An exposed phenylalanine, set on a helix beside a stretch of β-strand, is the landmark of this site on a putative quinol monooxygenase from Mycobacterium sp. The binder is a 121-residue nanobody. All structures here are modelled, and each reported effect comes from a computed assessment of the interface, not from an experiment.

Target sequence: MAANNEVVLIAEATALPGKHDDLRHAFDILVRQTRAEEGVNAFILHEARDKPGHFMLYEVYRDQSAVEAHFATAHFGAIVKALAEFAEGGVPRLTYYTETGS

Starting nanobody: QVQLQESGGGLVQAGGSLRLSCAASRSIDSFYMVNWYRQPPGMQRELVATINKAGNTNYADSVKGRFTISRDRARNTVYLQMNSLKPEDTGVYYCNAFGHDDSKGTIEHYWGQGTQVTVSS

Here is the predicted structure of the unmutated complex.
């Protein structure tokens, strides 16, 4: 297997009561702008089937440098502001994953 | 373990100024973003200001033109200069940092304990 420098992130956030549409709209904008970044291989928004307003982003970056570039963008700054207004806790939960070799 | 310690809160009359400090136990350049939040009495915590690793800043509309976030790399400290304070600015102000934690292999949010700001009319 060739070496793989890709970074996989799972980001989760739950909308505050009454803020589901606002948070979804902010995420839709983030997805469109993030997909224009050269180092982003996947950026896909999901909503939990049994928990309306609970969102998950599946994010794949070319390498760690691409992750840092994403965090420096203006559109990342905008989602930080939107999360503070529309999400429980005001911040997302982010978790790194490593693709298994199976 | 990453520690954030806020200081500089207190009682001030409307129209006055305060400077809050957030001292970090690790280089502030190692965080992707450092933020100030506040929690007014009986309300949810809200974002006040951000500064990212590149030095770009953003502010809540309610504080634009009155508050300034800045950093001092030599002191590992992020500041919030608060001018023209209003009673509505009353609350507990929290420092928050967002970055990679090498010991855990995760991206973490670190929170300070908060500092009280009270603006009297």
């Amino acid at each position: 297997m060739a070496a793989n420098n890709e970074v996989v992130l799972i980001a989760e956030a739950t909308a505050l009561p009454g803020k589901h549409d606002d948070l979804r709209h902010a995420f839709d904008i983030l997805v469109r702008q993030t997909r224009a970044e050269e180092g982003v291989n996947a950026f896909i928004l999901h909503e939990a089937r049994d928990k309306p307003g609970h969102f998950m982003l599946y994010e794949v970056y070319r390498d760690q440098s691409a992750v840092e570039a994403h965090f420096a963008t203006a559109h990342f700054g905008a989602i930080v502001k939107a999360l503070a207004e529309f999400a429980e806790g005001g911040v997302p939960r982010l978790t790194y994953y490593t693709e298994t070799g199976s | 373990q990453v520690q954030l310690q806020e200081s500089g809160g207190g009682l001030v009359q409307a129209g006055g100024s305060l400077r809050l400090s957030c001292a970090a136990s690790r280089s502030i350049d190692s965080f992707y973003m450092v933020n100030w939040y506040r929690q007014p009495p009986g309300m949810q915590r809200e974002l006040v200001a951000t500064i990212n690793k590149a030095g770009n800043t953003n502010y809540a509309d309610s504080v634009k033109g009155r508050f300034t976030i800045s950093r001092d790399r030599a002191r590992n400290t992020v500041y919030l200069q608060m001018n023209s304070l209003k009673p509505e600015d009353t609350g507990v102000y929290y420092c928050n940092a967002f970055g990679h934690d090498d010991s855990k292999g995760t991206i973490e949010h670190y929170w300070g304990q908060g500092t009280q700001v009270t603006v009297s009319s």

Numbering runs sequentially along each chain and follows no antibody scheme. The landmark is target Phe71, which the nanobody reaches with both CDR1 and CDR3. Each variant is made from, and compared with, the best design so far.

## Proline at 107

In CDR3, binder Ile107 lies against target Leu9, Phe71 and Tyr96. What does p.Ile107Pro do to the interaction?

Nothing notable: the predicted interaction holds, and the starting design stays. Proline keeps Phe71 and Tyr96 and forms a backbone hydrogen bond to Tyr96. That may offset losing Leu9, along with the contact between binder His109 and target Val91.

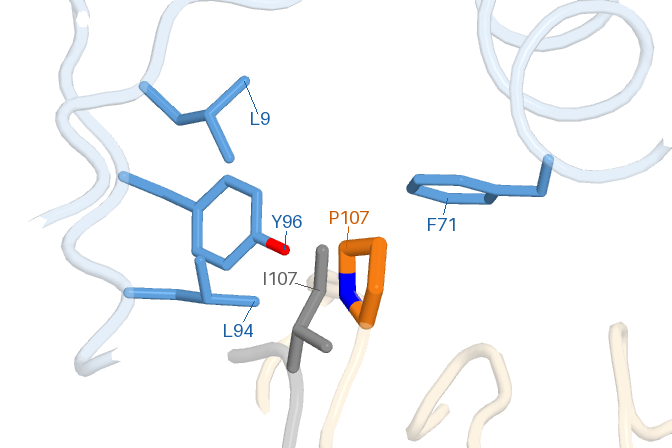
The edit p.Ile107Pro beside target Leu9, Phe71, Leu94 and Tyr96, with the old side chain gray, the new one orange and target residues blue. Here and below, any dashes link polar atoms that lie close in one sampled model; the text counts only contacts that most of the models share.

## Valine at 98

Binder Phe98, also in CDR3, nestles among target Phe71, Phe76 and Leu94. Is p.Phe98Val a neutral change for binding?

No, it is predicted to be detrimental, and it is dropped. The variant has no reliable docked position. Valine is hydrophobic too, but probably too short to span these side chains as the ring does.

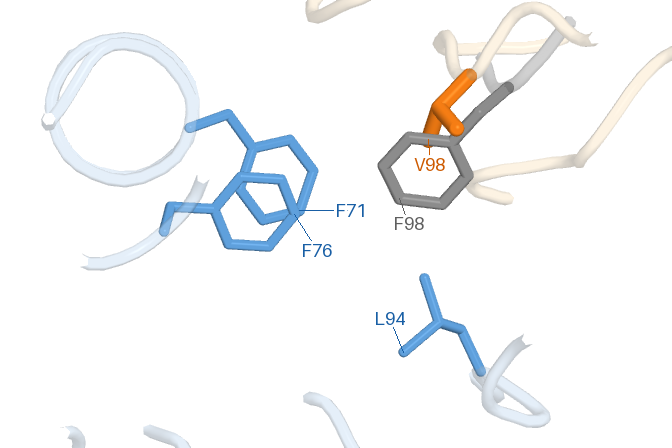
The edit p.Phe98Val with target Phe71, Phe76 and Leu94.

## Arginine at 35

Binder Asn35, in CDR1, only grazes target Val80. How would binding shift with p.Asn35Arg?

It is expected to weaken, so asparagine stays. The model cannot place this variant with confidence. A long, charged side chain may be hard to accommodate beside a nonpolar surface.

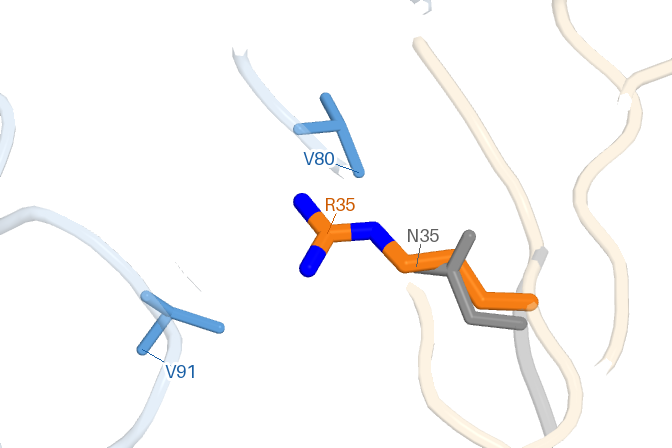
The edit p.Asn35Arg near target Val80 and Val91.

## Serine at 58

In CDR2, binder Asn58 brushes target Gly77. Should p.Asn58Ser be considered a gain-of-binding variant?

No, predicted binding is about the same, and the edit is not kept. Serine makes no lasting contact, which suggests a peripheral position. Elsewhere, binder Tyr32 gains a hydrogen bond to target Tyr96, binder Lys53 forms a salt bridge with target Glu68, and binder Lys64 is no longer near the like charge of target Lys81, all without net benefit.

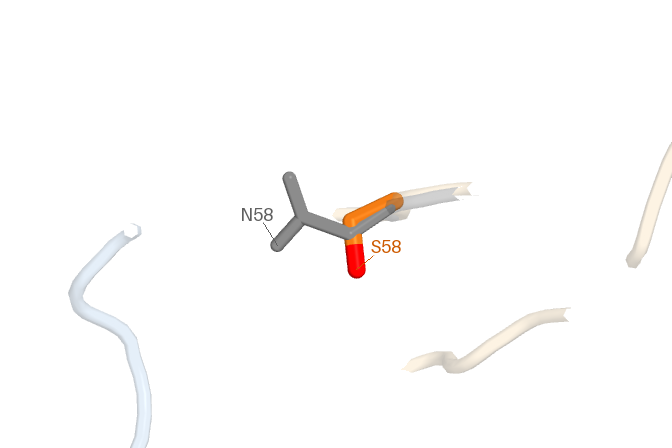
The edit p.Asn58Ser, with the old binder laid onto the new pose and no target residue close enough to draw.

## Lysine at 32

Binder Tyr32, in CDR1, hydrogen-bonds to target Gln64 and rests against Glu68 and Phe71. What does p.Tyr32Lys do to the interaction?

It loosens the modelled interaction and is set aside. No dependable pose emerges. Lysine could in principle pair with Glu68, but a flexible chain is probably a poor substitute for a flat ring with a polar tip.

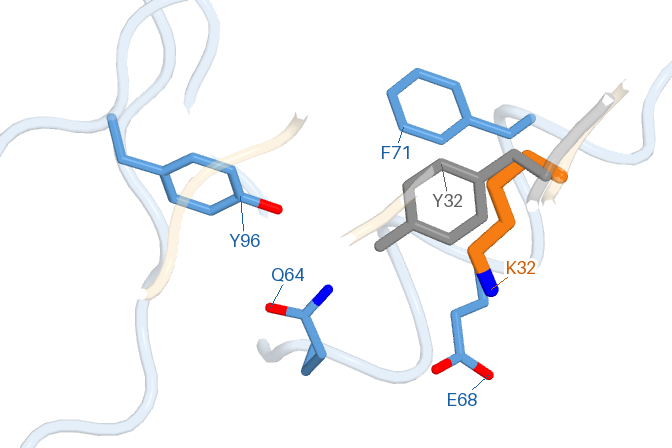
The edit p.Tyr32Lys among target Gln64, Glu68, Phe71 and Tyr96.

## Threonine at 32

Is p.Tyr32Thr, which swaps the same contact with target Gln64, Glu68 and Phe71 for a smaller hydroxyl-bearing residue, a neutral change?

No, the prediction is that it harms binding, so tyrosine remains. Again the placement is uncertain. Threonine holds its hydroxyl close to the backbone, so it likely lacks both the reach to Gln64 and the surface to cover Phe71.

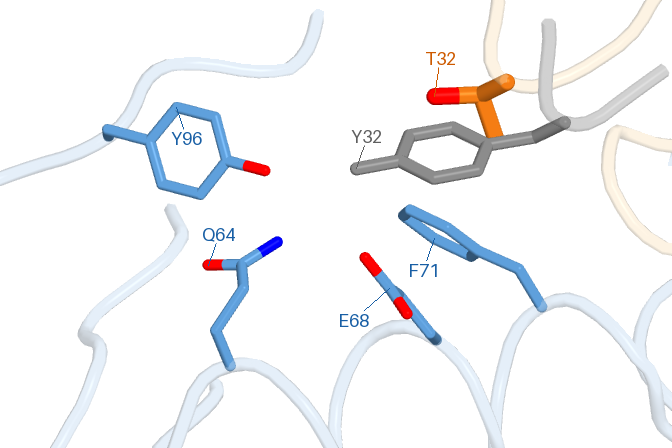
The edit p.Tyr32Thr among target Gln64, Glu68, Phe71 and Tyr96.

## Alanine at 105

Binder Gly105, in CDR3, makes only glancing contact with target Tyr96. How would binding shift with p.Gly105Ala?

It is predicted to strengthen, and this variant becomes the best design so far. Alanine itself still just skims Tyr96. The Tyr32 hydrogen bond to target Tyr96 and the Lys53 salt bridge to target Glu68 appear, while binder Leu47 leaves target Ala84 and binder Lys64 moves away from target Lys81.

Most of these shifts also accompany the neutral p.Asn58Ser, so contacts do not explain the gain. Replacing flexible glycine may help the loop hold a suitable shape.

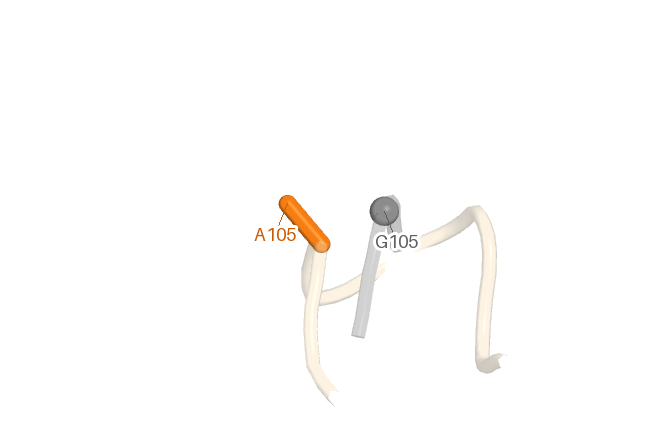
The edit p.Gly105Ala, with no target residue close enough to draw.

## Aspartate at 100

Binder His100, in CDR3, leans on target Tyr96. Should p.His100Asp be considered a gain-of-binding variant?

Yes, the predicted gain is large, and the edit is carried forward with Ala105. Aspartate keeps the packing against Tyr96 and adds a hydrogen bond to it. A carboxylate is a good acceptor for a tyrosine hydroxyl, and making both kinds of contact plausibly anchors the loop.

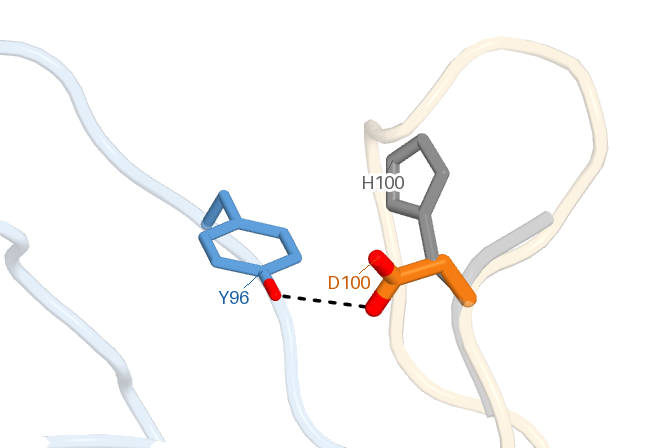
The edit p.His100Asp next to target Tyr96.

## Leucine at 33

In CDR1, binder Met33 sits against target Phe76 and Val80. What does p.Met33Leu do to the interaction?

It greatly loosens the predicted interaction, so methionine is retained. The nanobody docks differently, with leucine touching Val80 but not Phe76. The two residues are similar in size and greasiness, but methionine's unbranched chain may reach where a branched one cannot.

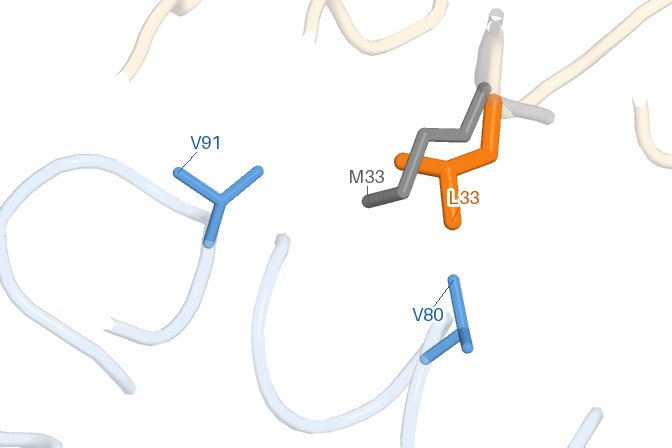
The edit p.Met33Leu near target Val80 and Val91, with the old binder laid onto the new pose.

## Proline at 107, with Asp100 and Ala105

Binder Ile107 now contacts target Leu9, Phe71, Leu94 and Tyr96, and its backbone hydrogen-bonds to that of Leu94. Is p.Ile107Pro neutral in this setting?

No, it is now predicted to be highly detrimental, and it is discarded. The model finds no convincing pose. Proline has no backbone NH and restricts the chain, so it may disrupt a pairing with Leu94 that the starting design lacks. An edit tolerated in one background can be costly in another.

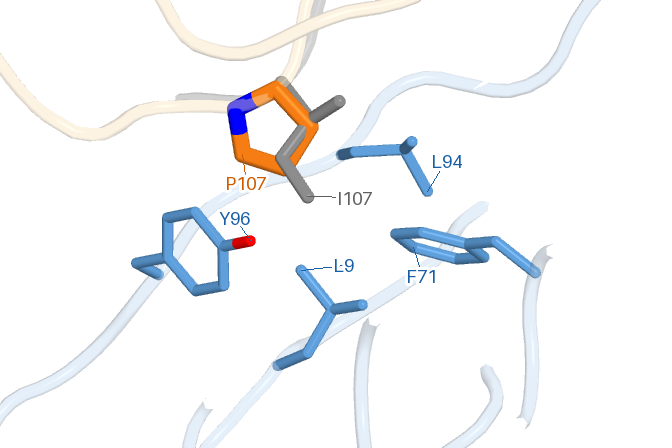
The edit p.Ile107Pro in the updated design, with target Leu9, Phe71, Leu94 and Tyr96.

## Glutamine at 107

How would binding shift if binder Ile107, with those same nonpolar neighbours and its backbone bond to target Leu94, took on p.Ile107Gln?

It is expected to weaken sharply, and isoleucine stays. This variant cannot be docked reliably either. Glutamine has an ordinary backbone, so its side chain is the likelier problem: a polar amide is ill suited to burial among leucines and aromatic rings.

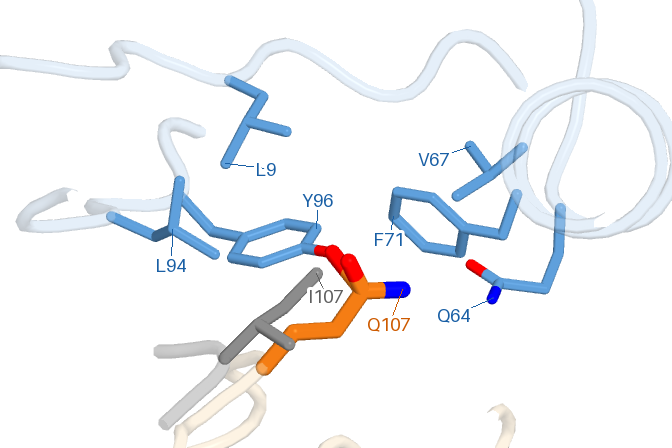
The edit p.Ile107Gln surrounded by target Leu9, Gln64, Val67, Phe71, Leu94 and Tyr96.

## Serine at 100

Binder Asp100 both hydrogen-bonds to target Tyr96 and presses against it. Should p.Asp100Ser be considered a gain-of-binding variant?

No, it loses binding in the model, so aspartate is kept. Serine preserves a hydrogen bond but gives up the packing, and a new bond from binder Asn52 to the backbone of target Ala72 does not compensate. Histidine offers only packing and serine only the bond, which suggests that the combination matters, perhaps helped by aspartate's charge.

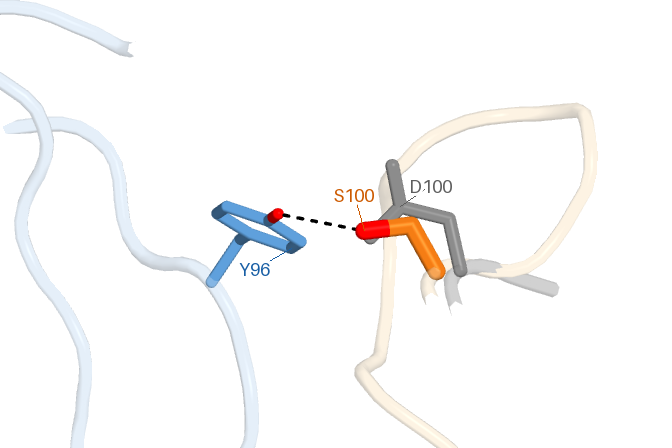
The edit p.Asp100Ser next to target Tyr96.

## Glycine at 52

Binder Asn52, in CDR2, lightly touches target Ala72. What does p.Asn52Gly do to the interaction?

Very little, according to the prediction, and the best design so far stands. Glycine has no persistent contact, and binder Trp111 in the framework slips off target Val91. The asparagine side chain seems to contribute little.

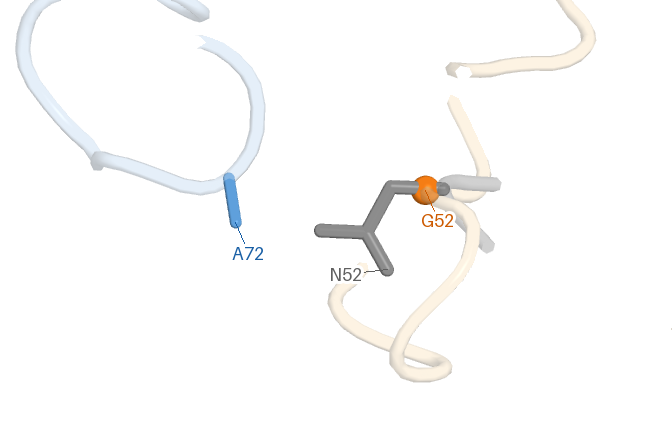
The edit p.Asn52Gly near target Ala72.

## Tryptophan at 32

Binder Tyr32 now hydrogen-bonds to both Gln64 and Tyr96 of the target while lying against Glu68 and Phe71. Is p.Tyr32Trp a neutral change?

No, it lowers predicted binding and is not adopted. Tryptophan keeps the packing but loses the hydrogen bonds. Taken with lysine and threonine, this suggests that the position needs the ring and its hydroxyl together.

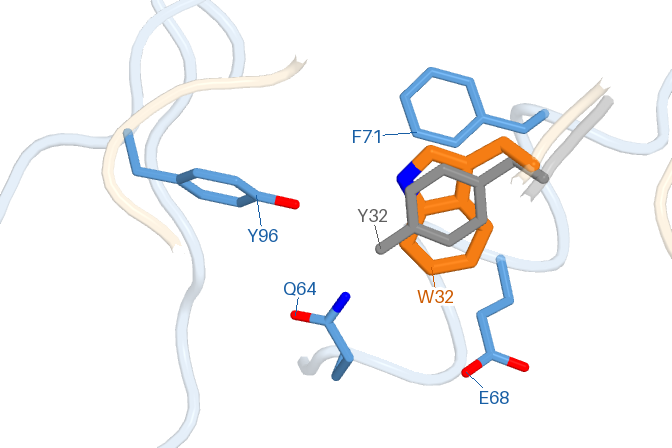
The edit p.Tyr32Trp among target Gln64, Glu68, Phe71 and Tyr96.

## Leucine at 105

Binder Ala105 now shares a backbone-to-backbone hydrogen bond with target Tyr96. How would binding shift with p.Ala105Leu?

It is not expected to shift, and alanine stays. Leucine makes the same bond and adds no packing. This fits the idea that backbone shape matters here more than side-chain size, since either residue is less flexible than glycine.

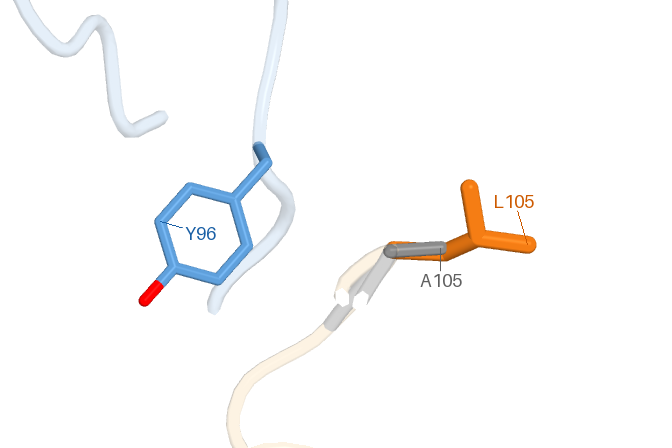
The edit p.Ala105Leu beside target Tyr96.

## Proline at 98

Binder Phe98 still sits among target Phe71, Phe76 and Leu94. Should p.Phe98Pro be considered a gain-of-binding variant?

No, the predicted loss is large, and phenylalanine remains. Proline makes no stable contact. Binder Tyr32 also loses its hold on target Gln64 and Glu68, and binder Asp100 its hydrogen bond to target Tyr96. Like valine, proline probably leaves the space underfilled, and it may distort the base of CDR3 too.

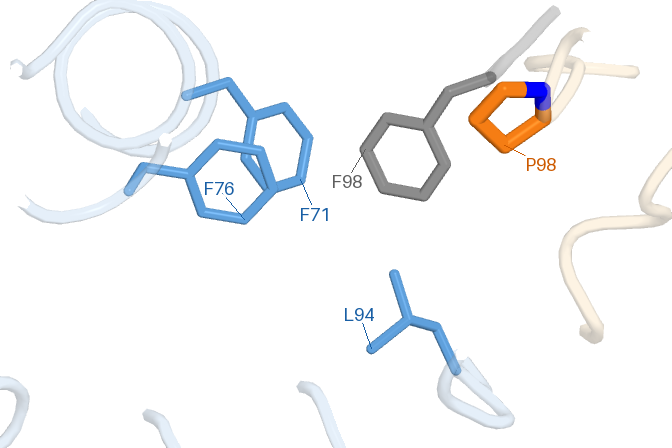
The edit p.Phe98Pro with target Phe71, Phe76 and Leu94.

## Phenylalanine at 109

Binder His109, in CDR3, rests on target Val91. What does p.His109Phe do to the interaction?

It tightens the predicted interaction, and the edit joins Asp100 and Ala105 in the best design so far. Phenylalanine keeps Val91 and also reaches target Val80 and Pro92. All are nonpolar, so a hydrocarbon ring likely suits them better than histidine's polar one.

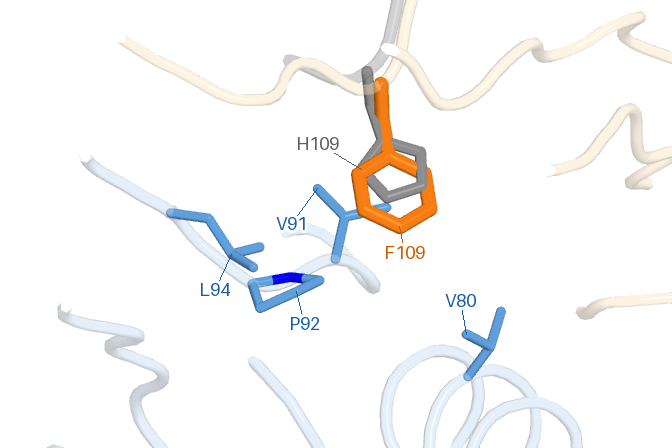
The edit p.His109Phe with target Val80, Val91, Pro92 and Leu94.

## Arginine at 54

Binder Ala54, in CDR2, has no consistent contact with the target. Is p.Ala54Arg a neutral change?

Yes, it is predicted to be neutral, and it is not carried forward. Arginine reaches target Ala72 but forms no salt bridge. A small contact at the rim probably adds too little to matter.

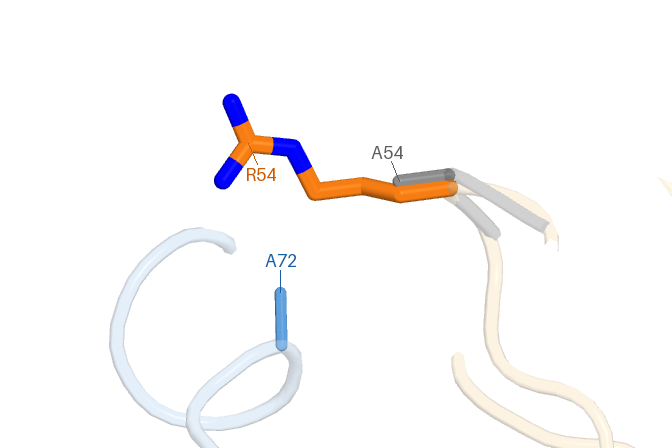
The edit p.Ala54Arg near target Ala72.

## What the target wants

The best design overall is p.His100Asp + p.Gly105Ala + p.His109Phe, with every edit in CDR3. Its interface is modelled with confidence, and its predicted binding is far better than that of the start.

Final nanobody: QVQLQESGGGLVQAGGSLRLSCAASRSIDSFYMVNWYRQPPGMQRELVATINKAGNTNYADSVKGRFTISRDRARNTVYLQMNSLKPEDTGVYYCNAFGDDDSKATIEFYWGQGTQVTVSS

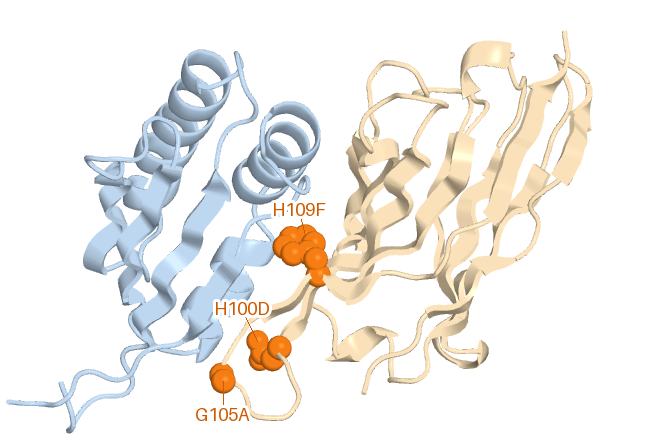
The whole final complex, with the target pale blue, the binder pale orange and the side chains that differ from the start as orange spheres.

The predictions favor well-fitted hydrophobic side chains across the middle of the site. Binder position 98 wants a large aromatic ring against target Phe71, Phe76 and Leu94, and position 33 a flexible methionine reaching Phe76. Isoleucine at 107 covers Leu9, Phe71, Leu94 and Tyr96, while phenylalanine at 109 covers Val80, Val91 and Pro92.

Around this core, they favor polar groups that also pack: binder Tyr32 bonding to target Gln64, and binder Asp100 to target Tyr96. CDR3 should be able to pair its backbone with target Leu94 and Tyr96, with alanine or leucine at 105 in preference to glycine.

The edits tried at binder positions 52, 54 and 58 make little predicted difference. The models argue against shrinking 98, replacing Tyr32, and placing leucine at 33, arginine at 35 or serine at 100. Once the CDR3 backbone pairs with the target strand, proline and glutamine at 107 are also best avoided.